Side-chain swaps in a minibinder for a nuclear transport factor 2 family protein

The starting design is an 84-residue minibinder that sets two helices and the loop between them against a nuclear transport factor 2 family protein from Balneolaceae. Every structure here, and every gain, loss or tie in binding, is computed rather than measured.

Target sequence: MKKYLPLILILTIPVSLFAQSDQEEKEILTELIHEFLEGASYNDATTHDRFWAEDLIYTGSNGNRIFKSDIMAGVNQNPDRSVEPETRYSAEEIQIMIFGETAVVAFRLVAEFTDPNEADLNFYNTGTFVKRDGEWRAVAWQATSIPNENE

Starting binder: SEYKKIIDEADEAIKELRKIREDVVDFFRFQVDQEKYNPARRKADALSAEFKELKKKGEPAKDETAEVAKKLIAAVKKYEAVSQ

Backbone model:
């Protein structure tokens, strides 16, 4: 009378995926890029302050090294968004790699002008982002000009 | 000749105009005073376009081409100064 019924141990593994998937973070960063470029078209101080980390290293296509304090010295505290900007920025060909709370975002920056004498400008931009306190910010930025054929 | 020197200087000014514009656009225009920058840019761009059209006309437009070339060189210098 010692028949032992084997206890089947049900191992419950929480199906809770990691708090956010790489795909969810890619979608957040994609929206962040579009929102940034919309605000940057108006030189919007709030947009720039939200986007750049305090420890940002910015390297422009001309080889200059600048920091967030340099950016914030030149932005508009009260842009009038009802006025069409002379330069409108947009992103195309967005590519994102997620490495935990670090991300690399590459895209083609397009600058369009309302002046009919101005051809579009294009840059390949690469930014490194870090998520701190639940919020992505750029900590490194690099731009490289793409030559136009007509000049 | 003096004419050729002015034309060559104007052609170099057009290259400088483009380089300055690319740098400012890359920095999202935050490094410049928009009230000074935009008028200077528009003037330099308009003179560049006029100079290019006059050059196509060749010898009949030589005097006008040289005059616009001088204005273009000066406009690009002003544009550079407000883009610092």
């Amino acid at each position: 009378m010692k028949k032992y019924l084997p206890l089947i141990l049900i191992l419950t593994i929480p199906v809770s995926l990691f708090a956010q998937s790489d795909q969810e973070e890619k979608e957040i960063l994609t929206e962040l890029i579009h929102e940034f470029l919309e605000g940057a078209s108006y030189n919007d101080a709030t947009t720039h302050d939200r986007f750049w980390a305090e420890d940002l290293i910015y390297t422009g296509s001309n080889g200059n090294r600048i920091f967030k304090s340099d950016i914030m010295a030149g932005v508009n505290q009260n842009p009038d968004r009802s006025v069409e900007p002379e330069t409108r920025y947009s992103a195309e060909e967005i590519q994102i790699m997620i490495f935990g709370e670090t991300a690399v975002v590459a895209f083609r920056l397009v600058a369009e002008f309302t002046d009919p004498n101005e051809a579009d400008l294009n840059f390949y931009n690469t930014g490194t982002f870090v998520k701190r306190d639940g919020e992505w910010r750029a900590v490194a930025w690099q731009a490289t000009s793409i030559p136009n054929e007509n000049e | 000749s003096e004419y050729k020197k002015i034309i060559d200087e104007a052609d170099e000014a057009i290259k400088e105009l483009r380089k300055i514009r690319e740098d400012v656009v890359d920095f999202f225009r935050f490094q410049v005073d928009q009230e000074k920058y935009n008028p200077a840019r528009r003037k330099a761009d308009a003179l560049s376009a006029e100079f290019k059209e006059l050059k196509k006309k060749g010898e009949p437009a030589k005097d006008e081409t040289a005059e616009v070339a001088k204005k273009l060189i000066a406009a690009v210098k002003k544009y550079e100064a407000v883009s610092q």

Near the end of the first helix, binder V25, D26 and F27 lie across the target's strands, while F28, in the loop, reaches among target F36, L37, Y58, Y89 and L109. The second helix faces the target's E86, D115 and E118. Each variant is compared with the parent sequence, meaning the best design up to that point.

Binding with D26Y is predicted to worsen sharply. The aspartate sits against target G60 and F123 and hydrogen-bonds to both the side chain and backbone of S61. With tyrosine the binder cannot be placed reliably, perhaps because the ring has too little room.

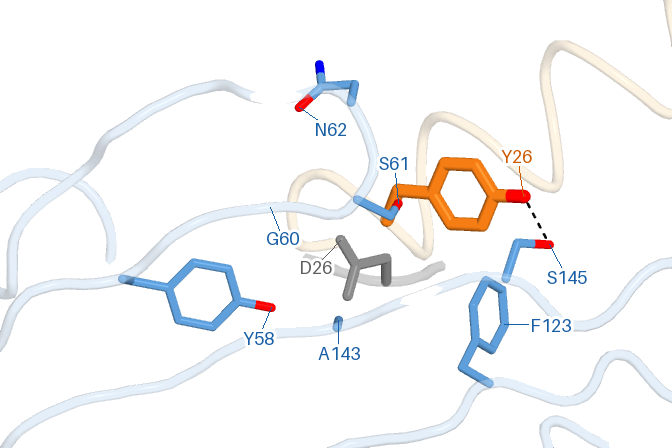
D26Y, with the old side chain in gray, the new one in orange, and target residues including Y58, S61 and F123 in blue. These views use one predicted model apiece and draw its polar contacts as dashes; only those that persist from model to model count as bonds in the text.

With F27I, the binder is expected to bind less tightly. The phenylalanine spans target Y58, G60, N62 and I66, whereas isoleucine reaches only I66. A flat ring probably covers the surface over a glycine better than a short, branched chain can.

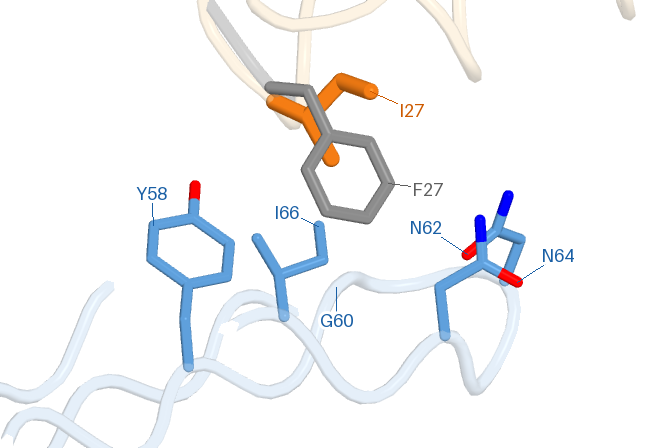
F27I beside target Y58, G60, N62 and I66.

Introduced into the second helix, D45N is a large improvement for predicted binding. The aspartate holds its negative charge close to target D115 and E118. Asparagine is about the same size but neutral, and its amide hydrogen-bonds to E118, so the swap likely turns repulsion into attraction. D45N enters the parent sequence.

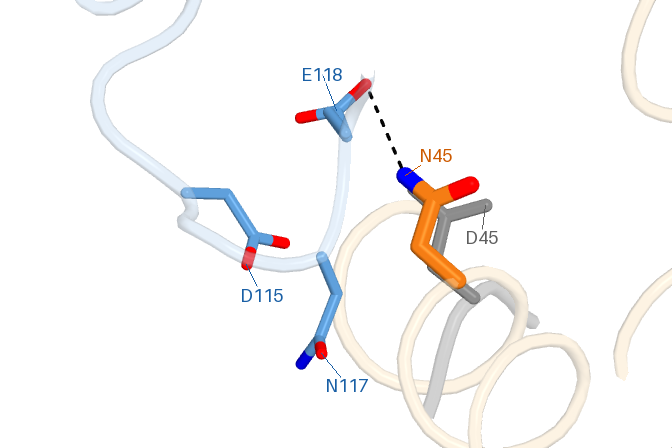
D45N beside target D115, N117 and E118.

As for F28I, predicted binding goes down steeply. In the parent sequence this loop ring nestles among target F36, L37, H48, W52, Y58, Y89, L109 and W141, a largely aromatic pocket. Isoleucine lies against target I66 and I71 instead, and the binder shifts, apparently having lost an anchor.

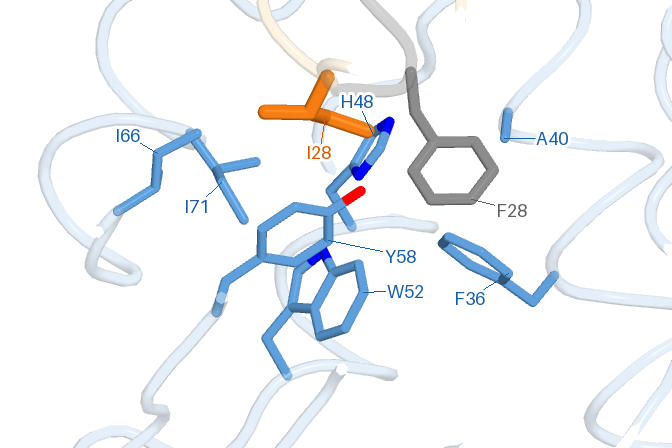
F28I with target F36, W52, Y58, I66 and I71.

Binding with F28L is also computed to worsen greatly. Leucine is hydrophobic, but it lacks the flat ring that the parent sequence puts into the pocket. No dependable arrangement of the complex emerges, so there are no new contacts to interpret.

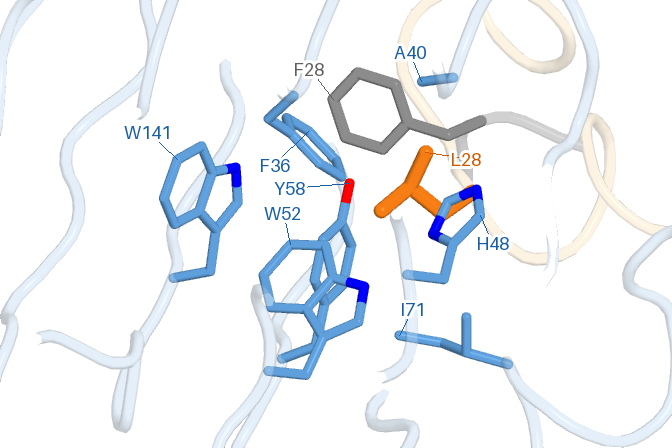
F28L with target F36, H48, W52, Y58 and W141.

With F30H, the binder is expected to hold on less tightly. This loop phenylalanine only grazes target N43, G74 and Y89. Histidine meets target I71 and makes a backbone hydrogen bond with G74, while binder R18 loses its bond to target I146. These contacts do not clearly explain the loss, though a polar ring may be a poor partner for I71.

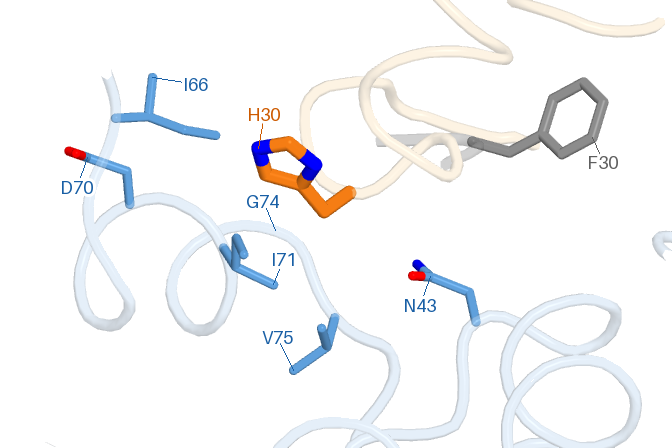
F30H near target N43, I71 and G74, with the old binder laid onto the new pose.

Introduced into the loop, R29I is a major setback for predicted binding. The arginine just brushes target N43 and Y89, and isoleucine finds no lasting partner. So small a change in contacts does not account for so large a drop.

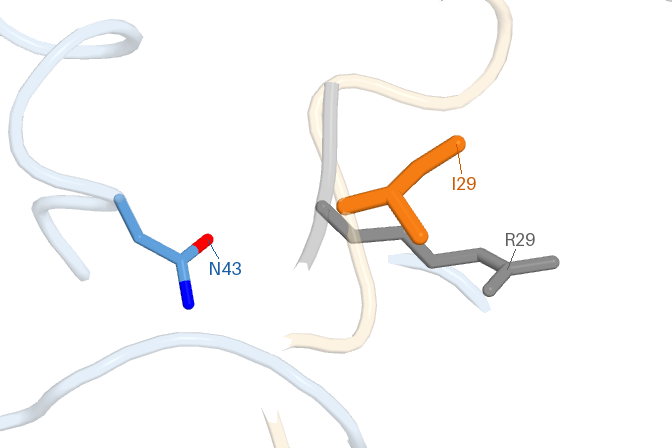
R29I near target N43.

For R21T, predicted binding goes up. This first-helix arginine touches target F113 and L121, forms a salt bridge with E118 and hydrogen-bonds to the A119 backbone. Threonine keeps only the hydrophobic contacts, while binder V25 gains a backbone hydrogen bond to target Y89. The shorter side chain may let the helix settle better. R21T joins D45N in the parent sequence.

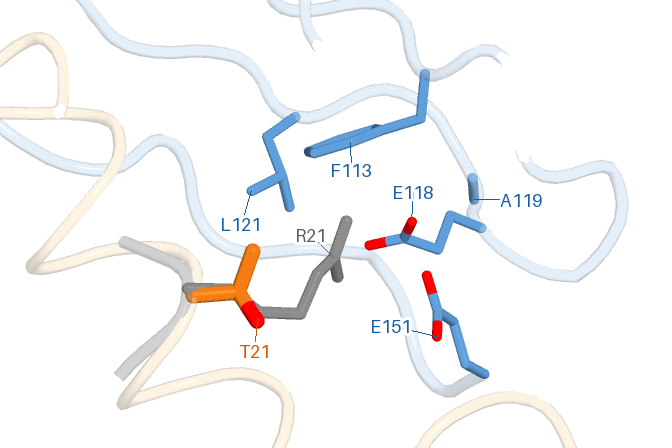
R21T beside target F113, E118, A119 and L121.

Binding with D26E is modelled to worsen. Glutamate keeps the hydrogen bonds to target S61 and reaches A143, but binder F28 loses touch with target F36, L37 and A40. The extra methylene may disturb how that nearby ring is seated.

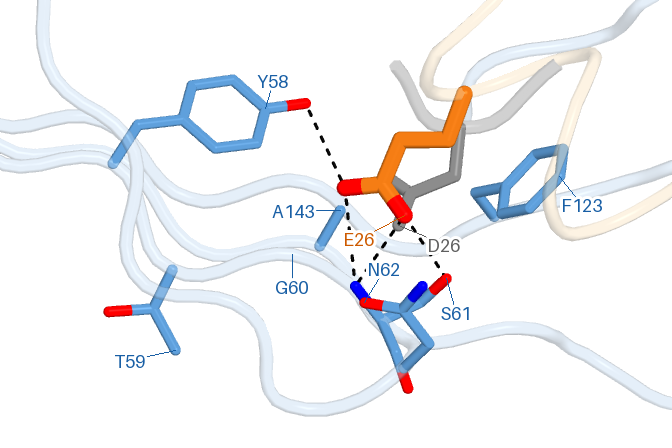
D26E among target Y58, G60, S61 and A143.

With R41N, the binder is expected to bind about as tightly. The second-helix arginine forms salt bridges with target E86 and E118, and asparagine offers just a hydrogen bond to E118. Binder R18 picks up a salt bridge to that same glutamate, which may compensate. The parent sequence keeps R41.

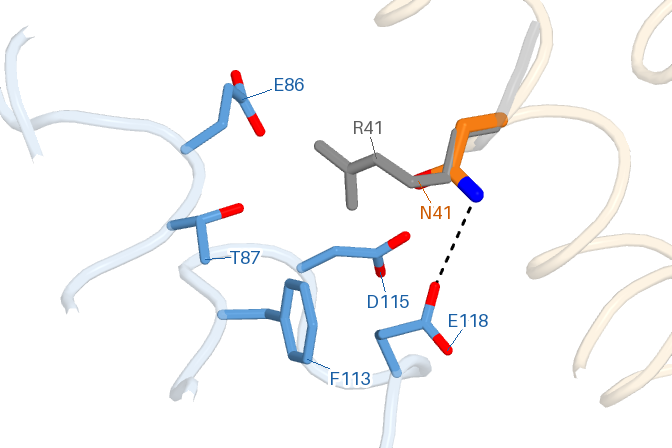
R41N near target E86, F113 and E118.

Introduced farther along the second helix, S48R is neutral for predicted binding. Serine has no consistent contact with the target, while arginine hydrogen-bonds to the backbone of target N117. That bond may only just repay the cost of ordering a long side chain, and the swap is not kept.

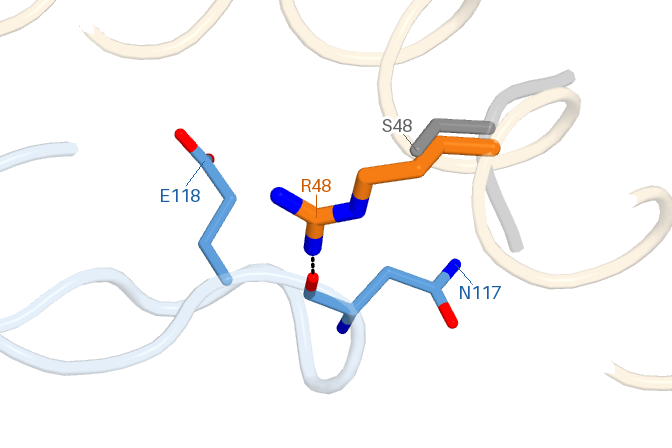
S48R near target N117 and E118.

In the case of E22A, predicted binding stays put. Alanine touches target L121 and F123 from the first helix just as glutamate does, suggesting that the carboxylate adds little against these hydrophobic residues. The parent sequence retains E22.

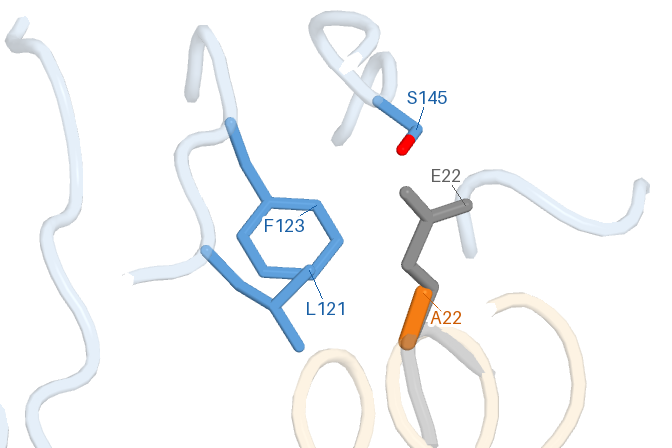
E22A beside target L121, F123 and S145.

Binding with D26S is predicted to hold. Serine preserves the hydrogen bond from the binder's backbone to target Y58, along with the bond to the backbone of target S61. Set beside the tyrosine and glutamate variants, this suggests that being short and polar matters more here than being charged. D26 stays.

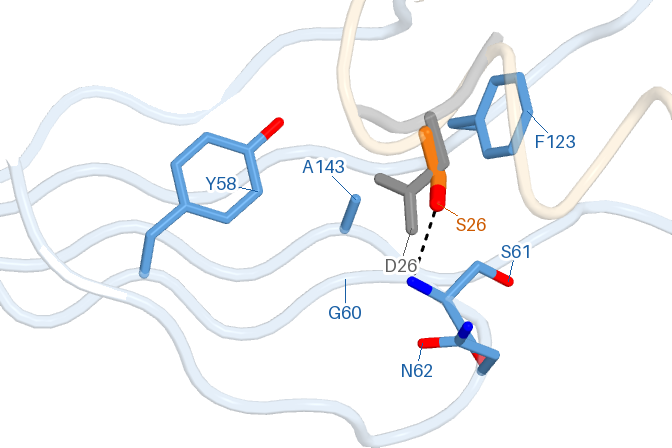
D26S among target Y58, S61 and F123.

With F30V, the binder is expected to bind more tightly. In the current parent sequence the phenylalanine rests on target I66, I71 and G74. Valine keeps I71 and G74, and binder D26 gains a hydrogen bond to target Y58. Given the loss with histidine, a compact nonpolar group seems to suit this target helix. F30V is carried forward.

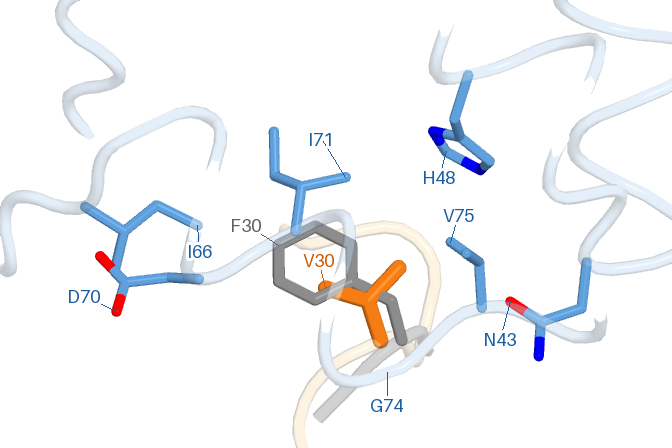
F30V beside target I66, I71 and G74.

Introduced into this parent sequence, F28S is a setback for predicted binding. Serine gives up the aromatic pocket and hydrogen-bonds to target S61, N62 and N64 as the binder shifts position. The new polar contacts apparently cannot make up for burying the ring.

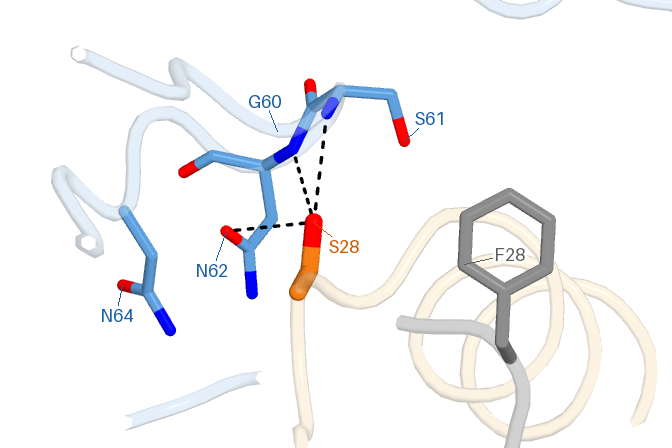
F28S near target S61, N62 and N64, with the old binder laid onto the new pose.

As for D23E, computed binding stays about level. Either acid leans from the first helix onto target N62, so the added length seems to offer little. The parent sequence keeps D23.

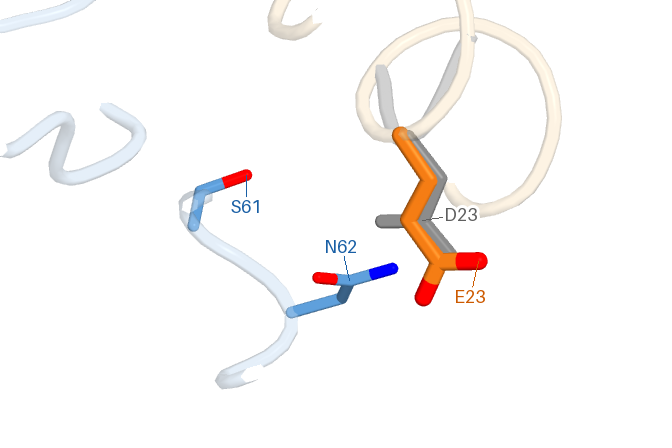
D23E beside target S61 and N62.

Binding with R42K is modelled to hold. Lysine preserves the salt bridge from the second helix to target E86, which suggests that either positive group will serve. R42 remains.

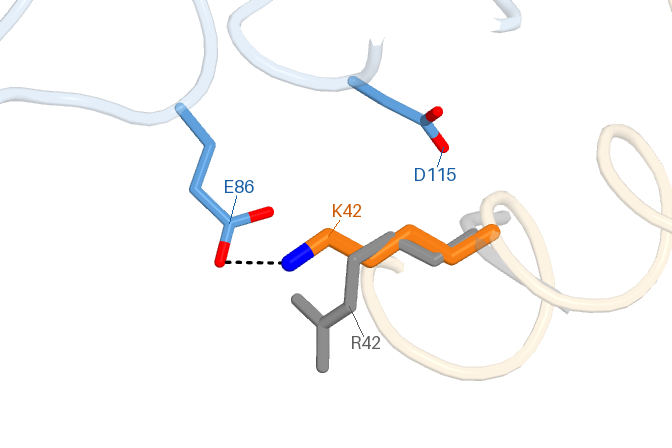
R42K near target E86 and D115.

With R41H, the binder is expected to bind much as before. Histidine gives up the salt bridges to target E86 and E118, but still touches F113 and hydrogen-bonds to E118. As with asparagine, a polar link to that glutamate may be enough. The swap is not adopted.

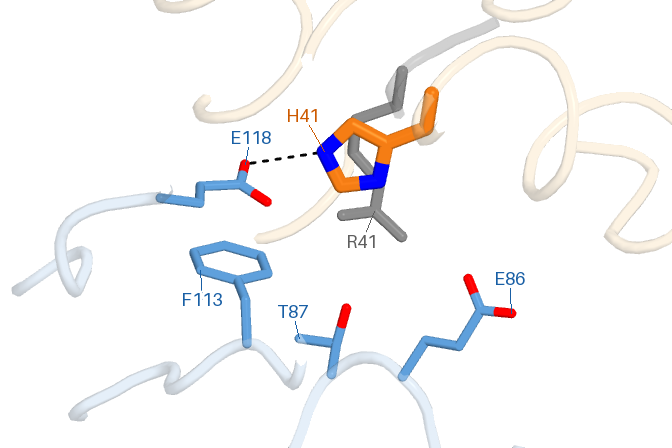
R41H near target E86, F113 and E118.

Introduced into the loop, F28M is a setback for predicted binding. Methionine stays in the pocket against target F36, H48, W52, Y58 and Y89, but misses L37 and L109. A thin, flexible chain probably fills the space less completely than the ring does.

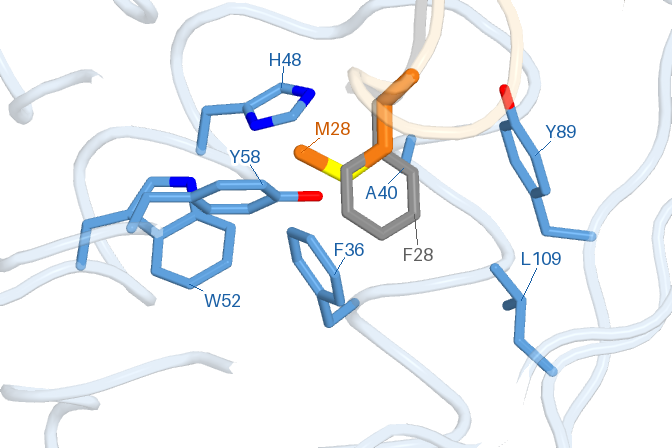
F28M among target F36, W52, Y58, Y89 and L109.

The best design overall carries R21T, F30V and D45N. It is predicted to bind far better than the start, and its interface is modelled with confidence.

Final binder: SEYKKIIDEADEAIKELRKITEDVVDFFRVQVDQEKYNPARRKANALSAEFKELKKKGEPAKDETAEVAKKLIAAVKKYEAVSQ

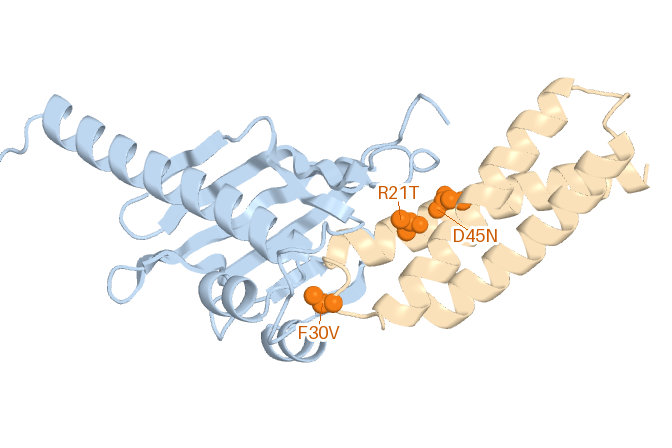
The whole final complex, with the target in pale blue, the binder in pale orange and the side chains that differ from the start as orange spheres.

The predictions favor a binder built around F28, seated in the target's aromatic pocket, with F27 spread over target Y58, G60 and I66. Every replacement tried for either ring lowers predicted binding. Around them, compact side chains do best: aspartate or serine at binder position 26 rather than anything longer, threonine at 21 against target F113 and L121, and valine rather than a ring at 30. Binder R29 is worth keeping over isoleucine. In the final model it hydrogen-bonds to target A40, S41 and Y89, although those bonds are absent from the parent sequence in which it is swapped.

On the second helix, the predictions favor neutral hydrogen-bond donors or positive groups facing the target's acidic loops, above all asparagine in place of aspartate at 45. Binder positions 22, 23, 41, 42 and 48 tolerate the swaps tried. The main things to avoid are a negative charge beside target D115 and E118, bulk at position 26, and any change that unseats F28.